The starting design is an antibody Fv set against strands and loops of an acetylcholine receptor subunit beta-like protein from Ruditapes philippinarum. No experiment stands behind what follows: structures and outcomes alike are computed predictions.

The target sequence: MENLHMSLFTGYNKNVRPITDQSLTIDVKVFMFIKSIKEFDEVDEKFAFVAALQLHWMDEKLRWDKKLNGGIEQITVSYDDVWVPELTLSSPSSKGTTIGKSSDRIRVNDWGETEWMPAGLIESTCNVNANKFPFDTQSCDIKFMSLGYKSNEVNLVAGVQYIVYSPHALWDVTGSAVKTTLLGSDHEVEITFTI

The starting heavy and light chains: VH: QVQLVQSGAELKKPGASVKLSCKASGYTYTTFGISWVKQATGQGLEWIGEINRKHGQAYYNEKFKGRATLTADKSTSTAYMELRSLRSEDSAVYFCARDHLVFAFDIWGTGTTVTVSS VL: DIQMTQSPSSLSASVGDRVTITCKASDHIYTFYAWYQQKPGQAPRLLISGMGRLRTGVPSRFSGSGTGKDYTLTISSLQPEDFATYYCQQVIQQPLTFGGGTKVEIK

This is the structural model for those sequences.
């Protein structure tokens, strides 16, 4: 394990996109799942919840032959040692919050397929629809951006699989939609919940 | 050596249920999902659903939702698929497959043949 | 749902021929696709995934390419062991969907 790690990271530069042809785009598939709803304030139109992102991309520099490496199919590496897409939360209340921390662990398989699952508290502003009182619905948007990269360098692609778990006592998540929109030189993953 | 070992062939009548098993051996990573895929004789591949062994949640193709139930038993490293209200068009080979970091199915079971006949 | 339209449904070719199989996705799938080979009576075998990369142990005569919605599997010099049915798959969103398959027959 340590020998493979040393072999892979000798000459590795985590500040350079891990792709041989630098003219190509790295596609990053983004999923989101909600673990719990912490706060919903209809007066202030705030929605707070604990969620995890699940991000996937290819790291061409972190590939190995498993036969030559003891049959090892997957390793876990530190967030600080590996290139990750730089994601920023684009919420009015959480302006410019960068996703990721040193305690995060990144999983990489022998093909260079890479998985990162950062989690945290997310606040969002919601559009309140009281037309159907007492069966109110809320549409809350959570937006992420790639501030460090242009769209032709890193492309955030929304996966449709959405994991919704731990419903709130007063609110039930009844649907989710994820889409990717281009916003200037940045990408945005918009996740809409219908509560 | 990573393997997915599937249960034996099943012969069922219309309206019955079947529960297929898929036992994983030779790997310790819990982040992999198990998907189930249907292949009717001479036909293509159709995704039924996936169970995430880390979180325990199952995800279904709408075509099978309400009739299929995916479960897993961590203590035996076994995933299960139950298909209810069987019809003749459910006659097929059913594969389980490992989802390697959600990019593709890298390990497949050998398949279980289900025959539904009146 | 994203539909994968695979063509041709079958083809016949001689050993040494260049064979091309195409898939068209109904929506953009970027690099999130896979190709499988299936021989009669066997489970599918993953050939290509993630950015068109070959799985370890897959012969270099296989290659995958494409962007956006149009994807190609190419066998540069067909060998006798390549007689099989080939499937494309999108792996970007659920439900995961496969192409209809292409049966490659050796003349």
């Amino acid at each position: 394990m340590e020998n493979l790690h040393m072999s892979l990271f000798t000459g590795y530069n985590k500040n350079v996109r891990p792709i041989t042809d630098q003219s190509l785009t790295i596609d990053v598939k983004v999923f989101m799942f909600i673990k719990s709803i912490k706060e919903f304030d209809e007066v202030d139109e705030k929605f707070a919840f604990v969620a995890a992102l699940q991000l996937h991309w290819m790291d061409e520099k972190l590939r190995w032959d498993k036969k030559l490496n003891g049959g090892i199919e997957q390793i876990t590496v530190s967030y600080d040692d590996v290139w990750v897409p730089e994601l920023t939360l684009s919420s009015p209340s959480s302006k410019g919050t960068t996703i990721g921390k040193s305690s995060d662990r990144i999983r990489v398989n022998d093909w260079g397929e890479t998985e990162w699952m950062p989690a945290g508290l997310i606040e969002s502003t919601c559009n309140v629809n009281a037309n159907k009182f007492p069966f109110d619905t809320q549409s809350c948007d959570i937006k992420f951006m790639s501030l460090g990269y242009k769209s032709n360098e890193v492309n955030l692609v929304a996966g449709v699989q959405y994991i919704v778990y731990s419903p709130h006592a007063l609110w039930d998540v009844t649907g989710s939609a994820v889409k990717t929109t281009l916003l200037g030189s940045d990408h945005e993953v918009e996740i809409t919940f219908t509560i | 050596q990573v393997q997915l070992v599937q249960s034996g062939a099943e012969l069922k009548k219309p309206g019955a249920s079947v529960k297929l098993s898929c036992k994983a051996s030779g790997y310790t990573y819990t982040t992999f999902g198990i998907s189930w895929v249907k292949q009717a004789t001479g036909q293509g591949l159709e995704w039924i659903g996936e169970i995430n062994r880390k979180h325990g949640q199952a995800y279904y193709n709408e075509k099978f939702k309400g009739r299929a139930t995916l479960t897993a038993d961590k203590s035996t490293s076994t995933a299960y698929m139950e298909l209810r209200s069987l019809r003749s068009e459910d006659s097929a080979v059913y594969f389980c497959a490992r989802d390697h970091l959600v990019f593709a199915f890298d390990i497949w079971g050998t398949g279980t043949t289900v025959t539904v006949s009146s | 749902d994203i539909q994968m339209t695979q063509s041709p449904s079958s083809l016949s070719a001689s050993v040494g021929d260049r064979v091309t199989i195409t898939c068209k996705a109904s929506d953009h799938i970027y690099t999130f696709y896979a190709w499988y080979q299936q021989k009669p009576g066997q489970a599918p075998r993953l050939l290509i995934s993630g950015m068109g990369r070959l799985r370890t142990g897959v012969p270099s005569r296989f290659s995958g390419s494409g962007t956006g919605k149009d994807y190609t599997l190419t066998i540069s010099s067909l060998q006798p062991e390549d007689f099989a049915t080939y499937y494309c798959q999108q792996v970007i969103q659920q439900p995961l969907t496969f192409g209809g398959g292409t049966k490659v027959e050796i003349k």

Numbering runs sequentially along each chain, and residues marked heavy or light are the binder's. In CDR-H3, heavy Leu101, Val102 and Phe103 lie against target Lys29, His56, Trp57, Glu113 and Glu115. CDR-L1 covers target Asp27, Lys29 and Val157, while CDR-L2 and nearby framework meet target Trp111.

Is the binder predicted to attach better after heavy Val102→Leu and light Thr31→Tyr? No, far less well. Heavy Val102 rests on target Lys29 and His56, and light Thr31 hydrogen-bonds to target Asp27. Both replacements are larger and may crowd these sites, but the variant has no reliable pose to confirm that.

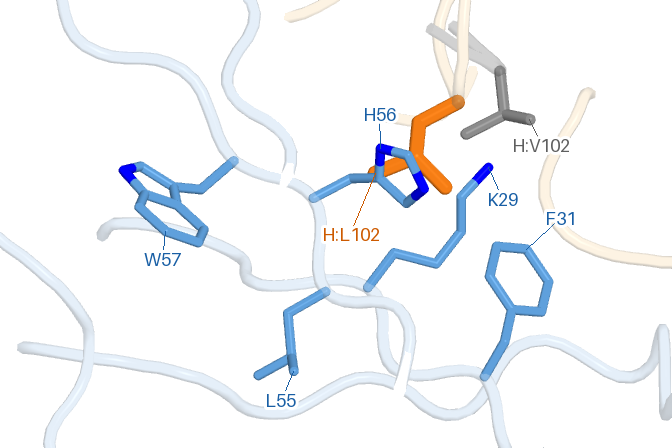
Heavy Val102→Leu is laid onto the earlier pose near target Lys29 and His56, with the old side chain gray, the new orange and target residues blue. Each close-up shows one of several predicted models, with close polar atoms joined by dashes; a bond that most other predictions lack is treated as absent in the text.

Do heavy Phe32→Tyr and heavy Lys54→Arg weaken the predicted interaction? No, it tightens, and both carry forward. In CDR-H2, heavy Lys54 has no lasting contact, whereas arginine forms a salt bridge with target Glu115 and lies against target Met117. Heavy 32 merely shifts from grazing target Gln74 to grazing Asn109. The arginine's longer reach is the likelier cause, though it is not tested alone.

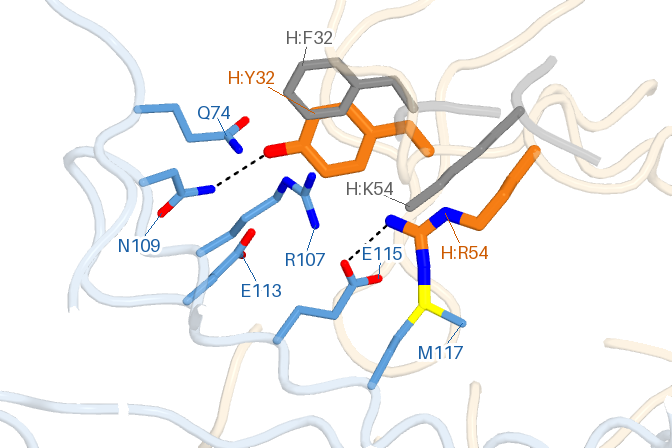
Heavy Lys54→Arg and Phe32→Tyr appear with target Gln74, Asn109, Glu115 and Met117.

Is the variant with heavy Arg54→Met and heavy Phe103→Leu better, worse or the same as the running best? About the same in predicted binding, so neither is kept. Methionine gives up the salt bridge but touches target Phe33 and Met117. Leucine retains target Glu113 while losing His56, Trp57 and Met58. New hydrophobic contact may offset the losses.

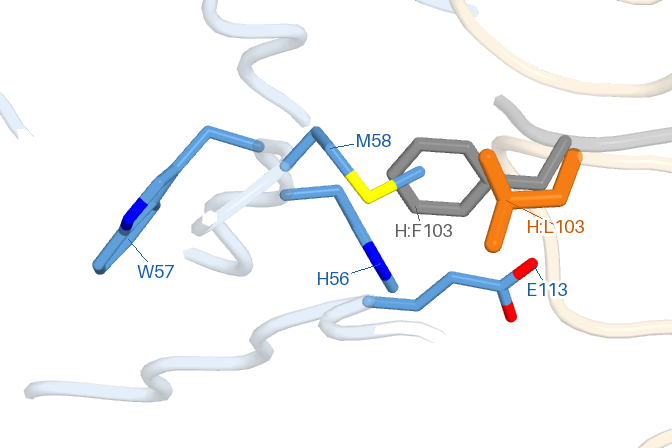
Heavy Phe103→Leu appears with target His56, Trp57, Met58 and Glu113.

Does the binder attach better with heavy Val102→Asp and light Arg55→Gln? No, it is predicted to attach far less well. Aspartate touches target His56 and makes a backbone hydrogen bond to Lys29, but loses valine's packing on Lys29 and Phe31. Glutamine stays on target Trp111 without arginine's salt bridge to Glu113, and light Arg53 loses its bridge to target Glu60. Burying a carboxylate at a hydrophobic position is plausibly costly.

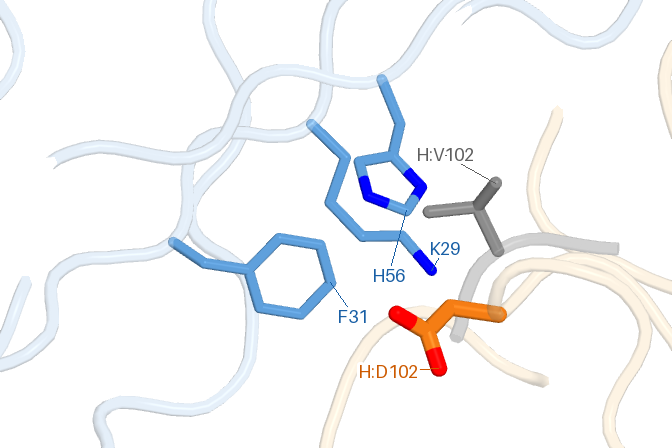
Heavy Val102→Asp appears with target Lys29, Phe31 and His56, the old binder laid onto the new pose.

Do heavy Phe103→Pro and light Arg55→Gln weaken the interaction? Yes, greatly, by prediction, and no dependable pose emerges. The substitutions remove a ring lying across target His56, Trp57, Met58 and Glu113, along with the light chain's salt bridge to Glu113. Proline also restricts the backbone and may distort CDR-H3.

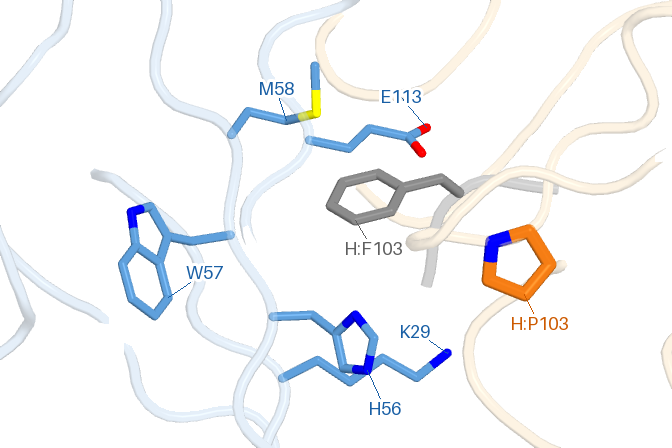
Heavy Phe103→Pro appears with target His56, Trp57, Met58 and Glu113.

How does the variant with heavy Leu101→His and light Thr31→Asn compare with the running best? Its predicted binding is far worse, and its placement uncertain. In the running best, heavy Leu101 leans on target Phe31, which may suit polar histidine poorly. Asparagine can hydrogen-bond, but perhaps not with the geometry threonine offers target Asp27.

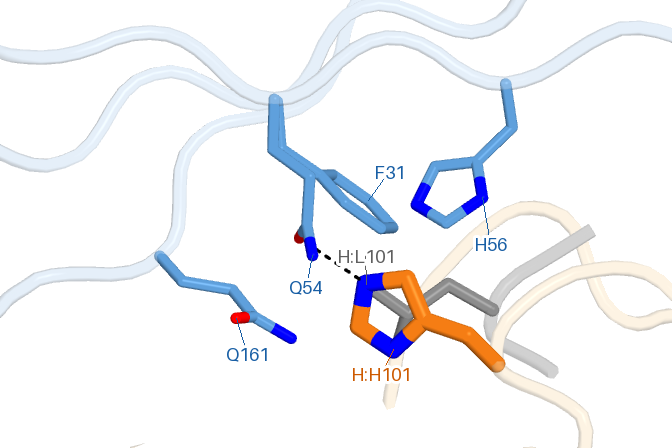
Heavy Leu101→His appears with target Phe31, Gln54 and His56.

Is attachment better after heavy Tyr32→Asn and light Phe32→Val? No, it is predicted to be far poorer, with no settled pose. Heavy Tyr32 only brushes target Asn109, but light Phe32 spreads over target Asp27, Lys29 and Val157. Valine probably cannot replace that broad ring.

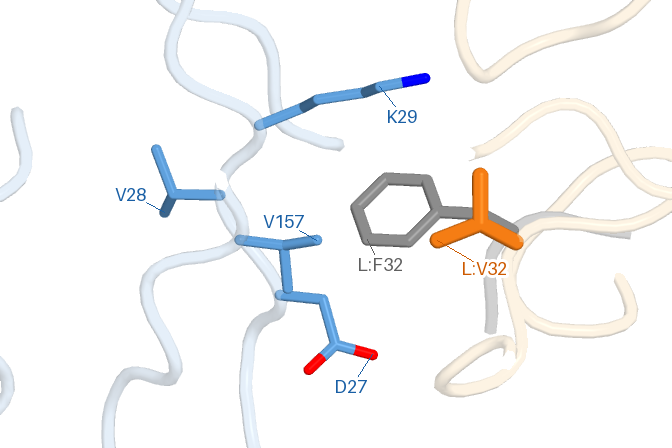
Light Phe32→Val is laid onto the earlier pose beside target Asp27, Lys29 and Val157.

Do heavy Tyr29→Asn and light Phe32→Met weaken the modelled interaction? Yes, severely, leaving the pose in doubt. Heavy Tyr29, in CDR-H1, lies against target Gln74 and hydrogen-bonds to its backbone, which shorter asparagine may not reach. Methionine keeps light 32 hydrophobic but lacks a flat, rigid face. Either loss could matter.

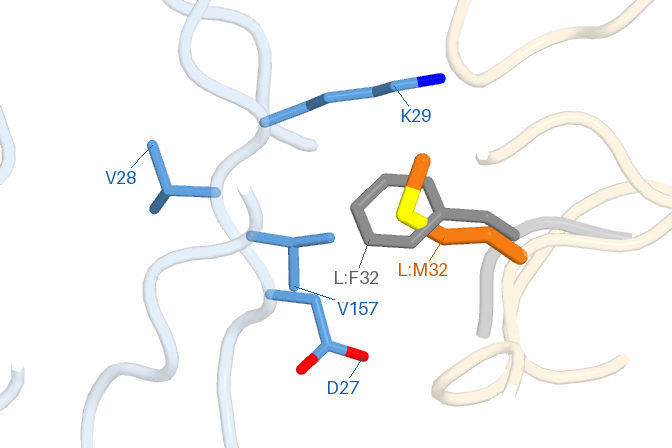
Light Phe32→Met is laid onto the earlier pose beside target Asp27, Lys29 and Val157.

With heavy Leu101→Met and light Phe32→Leu, is predicted binding better, worse or the same? Far worse, without a trustworthy pose. The original residues meet target Phe31 and the patch around target Lys29, respectively. Both replacements are hydrophobic, so shape seems to matter as well as greasiness.

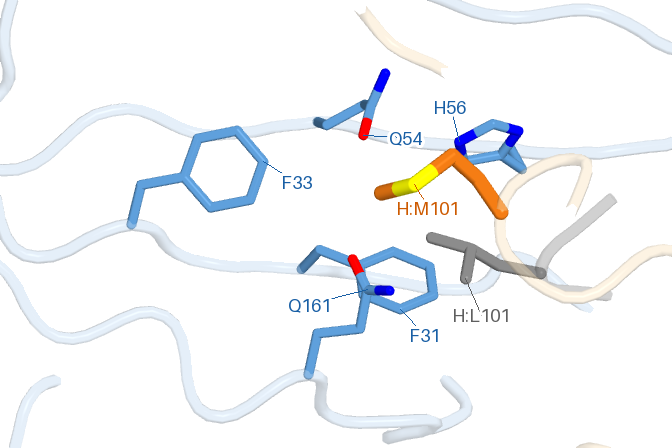
Heavy Leu101→Met appears with target Phe31, Phe33 and His56.

Does the binder attach better after light Phe32→Trp and light Thr56→Ala? No, far less well in the prediction, which cannot place it reliably. Light Thr56 has only glancing contact with target Trp111, so suspicion falls on tryptophan. It is aromatic, but may be too large for phenylalanine's place against target Asp27, Lys29 and Val157.

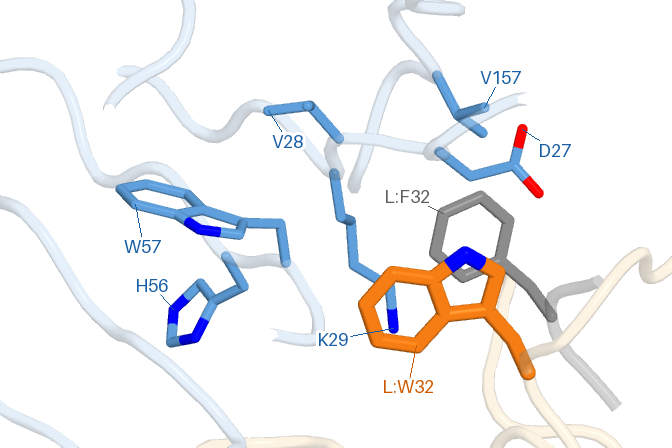
Light Phe32→Trp appears with target Asp27, Lys29 and Val157.

Do heavy Leu101→Ile and heavy Phe103→Val weaken the interaction? No, it is predicted to tighten, and both join the running best. Where leucine meets only target Phe31, isoleucine adds Lys29, His56 and a backbone hydrogen bond to Glu113. Valine lies against target Trp111 and Glu113, leaving His56, Trp57 and Met58. Between them, heavy Val102 trades target Lys29 and Phe31 for Met58 and Glu113, including another backbone bond. Light Arg55 loses its salt bridge. Beta-branched residues favor an extended backbone, so together these may seat the loop better along the target's strands.

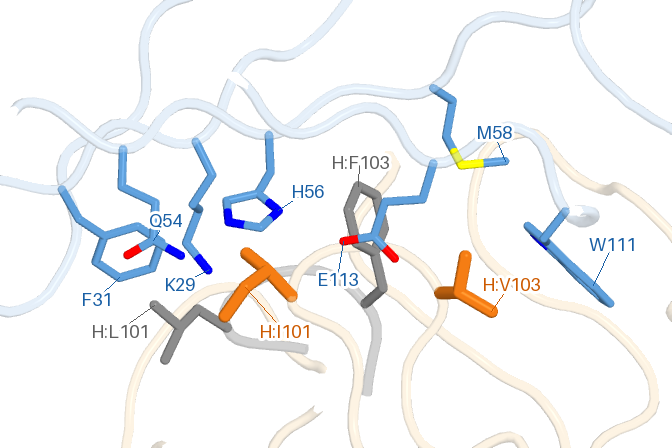
Heavy Leu101→Ile and Phe103→Val appear with target Lys29, Phe31, His56, Trp111 and Glu113.

Where does the variant with heavy Arg54→Trp and light Tyr30→Ile stand against the running best? Far worse in predicted binding, with no credible pose. Heavy Arg54 now sits near the like charge of target Arg107, but tryptophan may be too bulky where flexible methionine was tolerated. Isoleucine removes a CDR-L1 ring that covers target Asp27 and Val157.

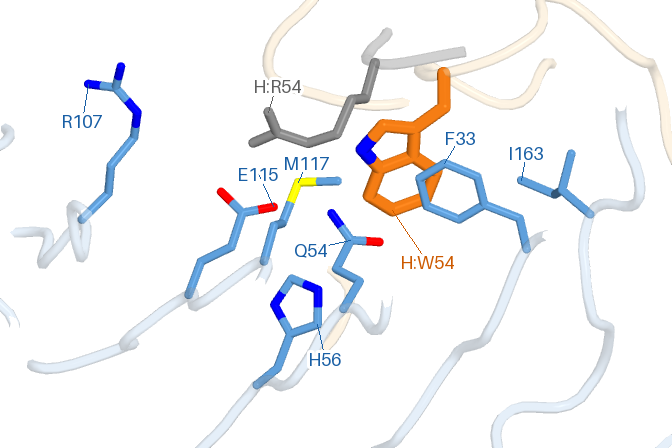
Heavy Arg54→Trp appears with target Arg107, Glu115 and Met117.

Is the binder expected to attach better with heavy Tyr59→Trp and heavy Ile101→Thr? No, less well. Tyrosine barely reaches target Gln161 and Tyr162, whereas tryptophan hydrogen-bonds to Gln161 and packs against it and Ile163. Threonine keeps isoleucine's neighbors, target Lys29, Phe31 and His56, but loses the backbone bond to Glu113. That loss and the added polarity may outweigh the peripheral gain.

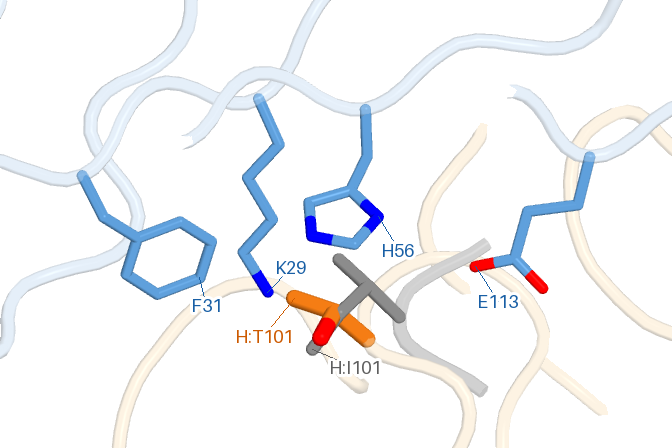
Heavy Ile101→Thr appears with target Lys29, Phe31, His56 and Glu113.

Do heavy Val102→Ile and light Arg55→Thr weaken the predicted interaction? No, it tightens, and both carry forward. Isoleucine preserves valine's contacts with target His56, Met58 and Glu113 and reaches Trp57 too. Threonine stays on target Trp111 while removing a positive charge near target Lys66. Fuller packing, less repulsion or both could outweigh heavy His100 losing a hydrogen bond to target Glu113.

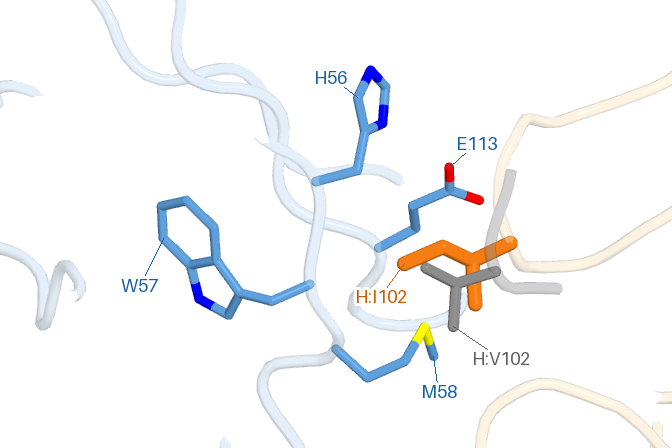
Heavy Val102→Ile appears with target His56, Trp57, Met58 and Glu113.

Is predicted binding better, worse or the same with heavy His55→Trp and light Phe32→Glu? Far worse, and the pose is unresolved. Heavy His55 only skims target Tyr165. Glutamate might pair with target Lys29, but it removes the ring and brings negative charge toward target Asp27, making it the likelier culprit.

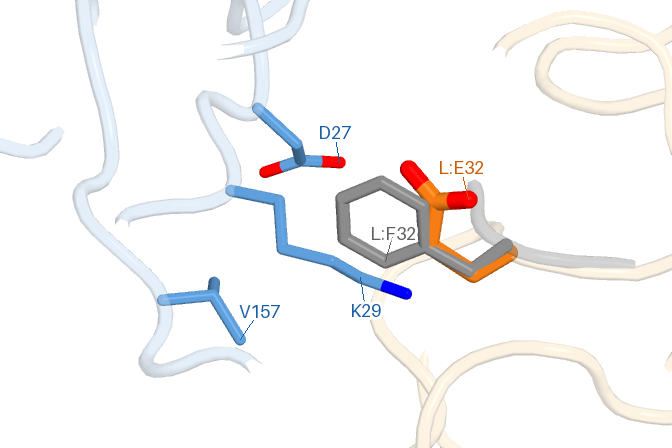
Light Phe32→Glu is laid onto the earlier pose beside target Asp27, Lys29 and Val157.

Does the binder attach better after heavy Val103→Phe and light Tyr30→Ser? No, it is predicted to attach far less well. Phenylalanine touches target Met58, Trp111 and Glu113 as valine does, but loses the backbone bond to Glu113. Serine keeps target Asp27 and gives up Val157. Heavy Arg98 also loses its salt bridge to target Glu73, and heavy His100 its hydrogen bond to target Asn109, suggesting that CDR-H3 shifts.

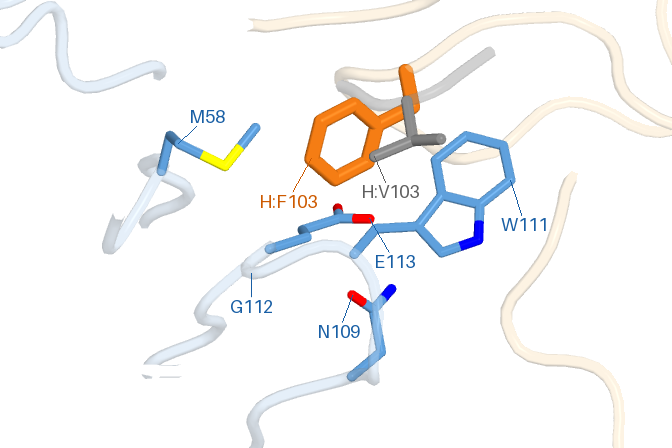
Heavy Val103→Phe appears with target Met58, Trp111 and Glu113.

Do light Gly52→Arg and light Arg53→Asn weaken the interaction? No, the predicted interaction is essentially unaffected, and neither is kept. Arginine makes a salt bridge to target Glu60 where glycine has no steady partner. Asparagine replaces a like-charge encounter with target Arg63 by a hydrogen bond and stays on Trp111. Losses elsewhere, including heavy Val103's backbone bond to target Glu113, may cancel these gains.

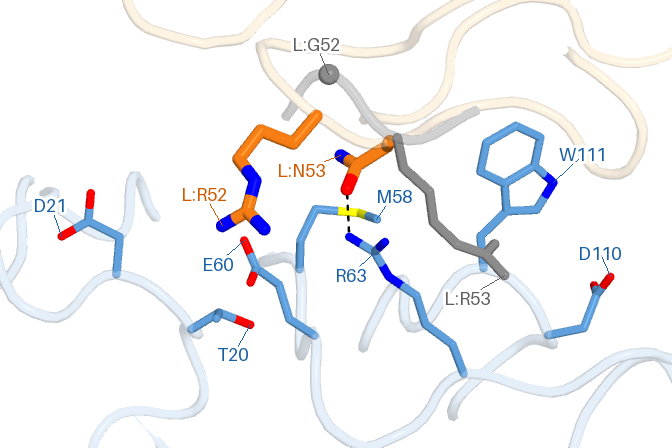
Light Gly52→Arg and Arg53→Asn appear with target Glu60, Arg63 and Trp111.

The overall best carries heavy Phe32→Tyr, Lys54→Arg, Leu101→Ile, Val102→Ile and Phe103→Val, plus light Arg55→Thr. It is predicted to bind far better than the start, with moderate confidence in its interface.

Its sequences: VH: QVQLVQSGAELKKPGASVKLSCKASGYTYTTYGISWVKQATGQGLEWIGEINRRHGQAYYNEKFKGRATLTADKSTSTAYMELRSLRSEDSAVYFCARDHIIVAFDIWGTGTTVTVSS VL: DIQMTQSPSSLSASVGDRVTITCKASDHIYTFYAWYQQKPGQAPRLLISGMGRLTTGVPSRFSGSGTGKDYTLTISSLQPEDFATYYCQQVIQQPLTFGGGTKVEIK

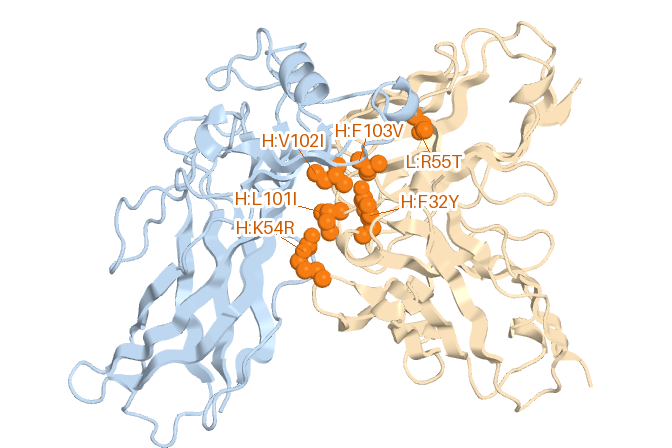
The whole final complex shows the target in pale blue, the binder in pale orange and the changed side chains as orange spheres.

Because substitutions come in pairs, preferences at single positions remain inferences. The predictions favor beta-branched hydrophobic residues at heavy 101 to 103, covering target Phe31, His56, Trp57, Met58 and Trp111 while their backbone hydrogen-bonds to target Glu113. They favor keeping light Tyr30, Thr31 and Phe32 over target Asp27, Lys29 and Val157, with rings for packing and threonine for hydrogen bonding. Around this core, heavy Arg54 and Arg98 pair with target Glu115 and Glu73, though the first bridge appears replaceable, and neutral light Thr55 suits target Trp111.

The predictions discourage polar or charged residues at heavy 101 and 102, proline at heavy 103, and a return to phenylalanine there once its neighbors are isoleucines. Every variant replacing light Phe32, Tyr30 or Thr31 fares far worse, and added contacts at the rim do not appear to repay lost backbone bonds at the center.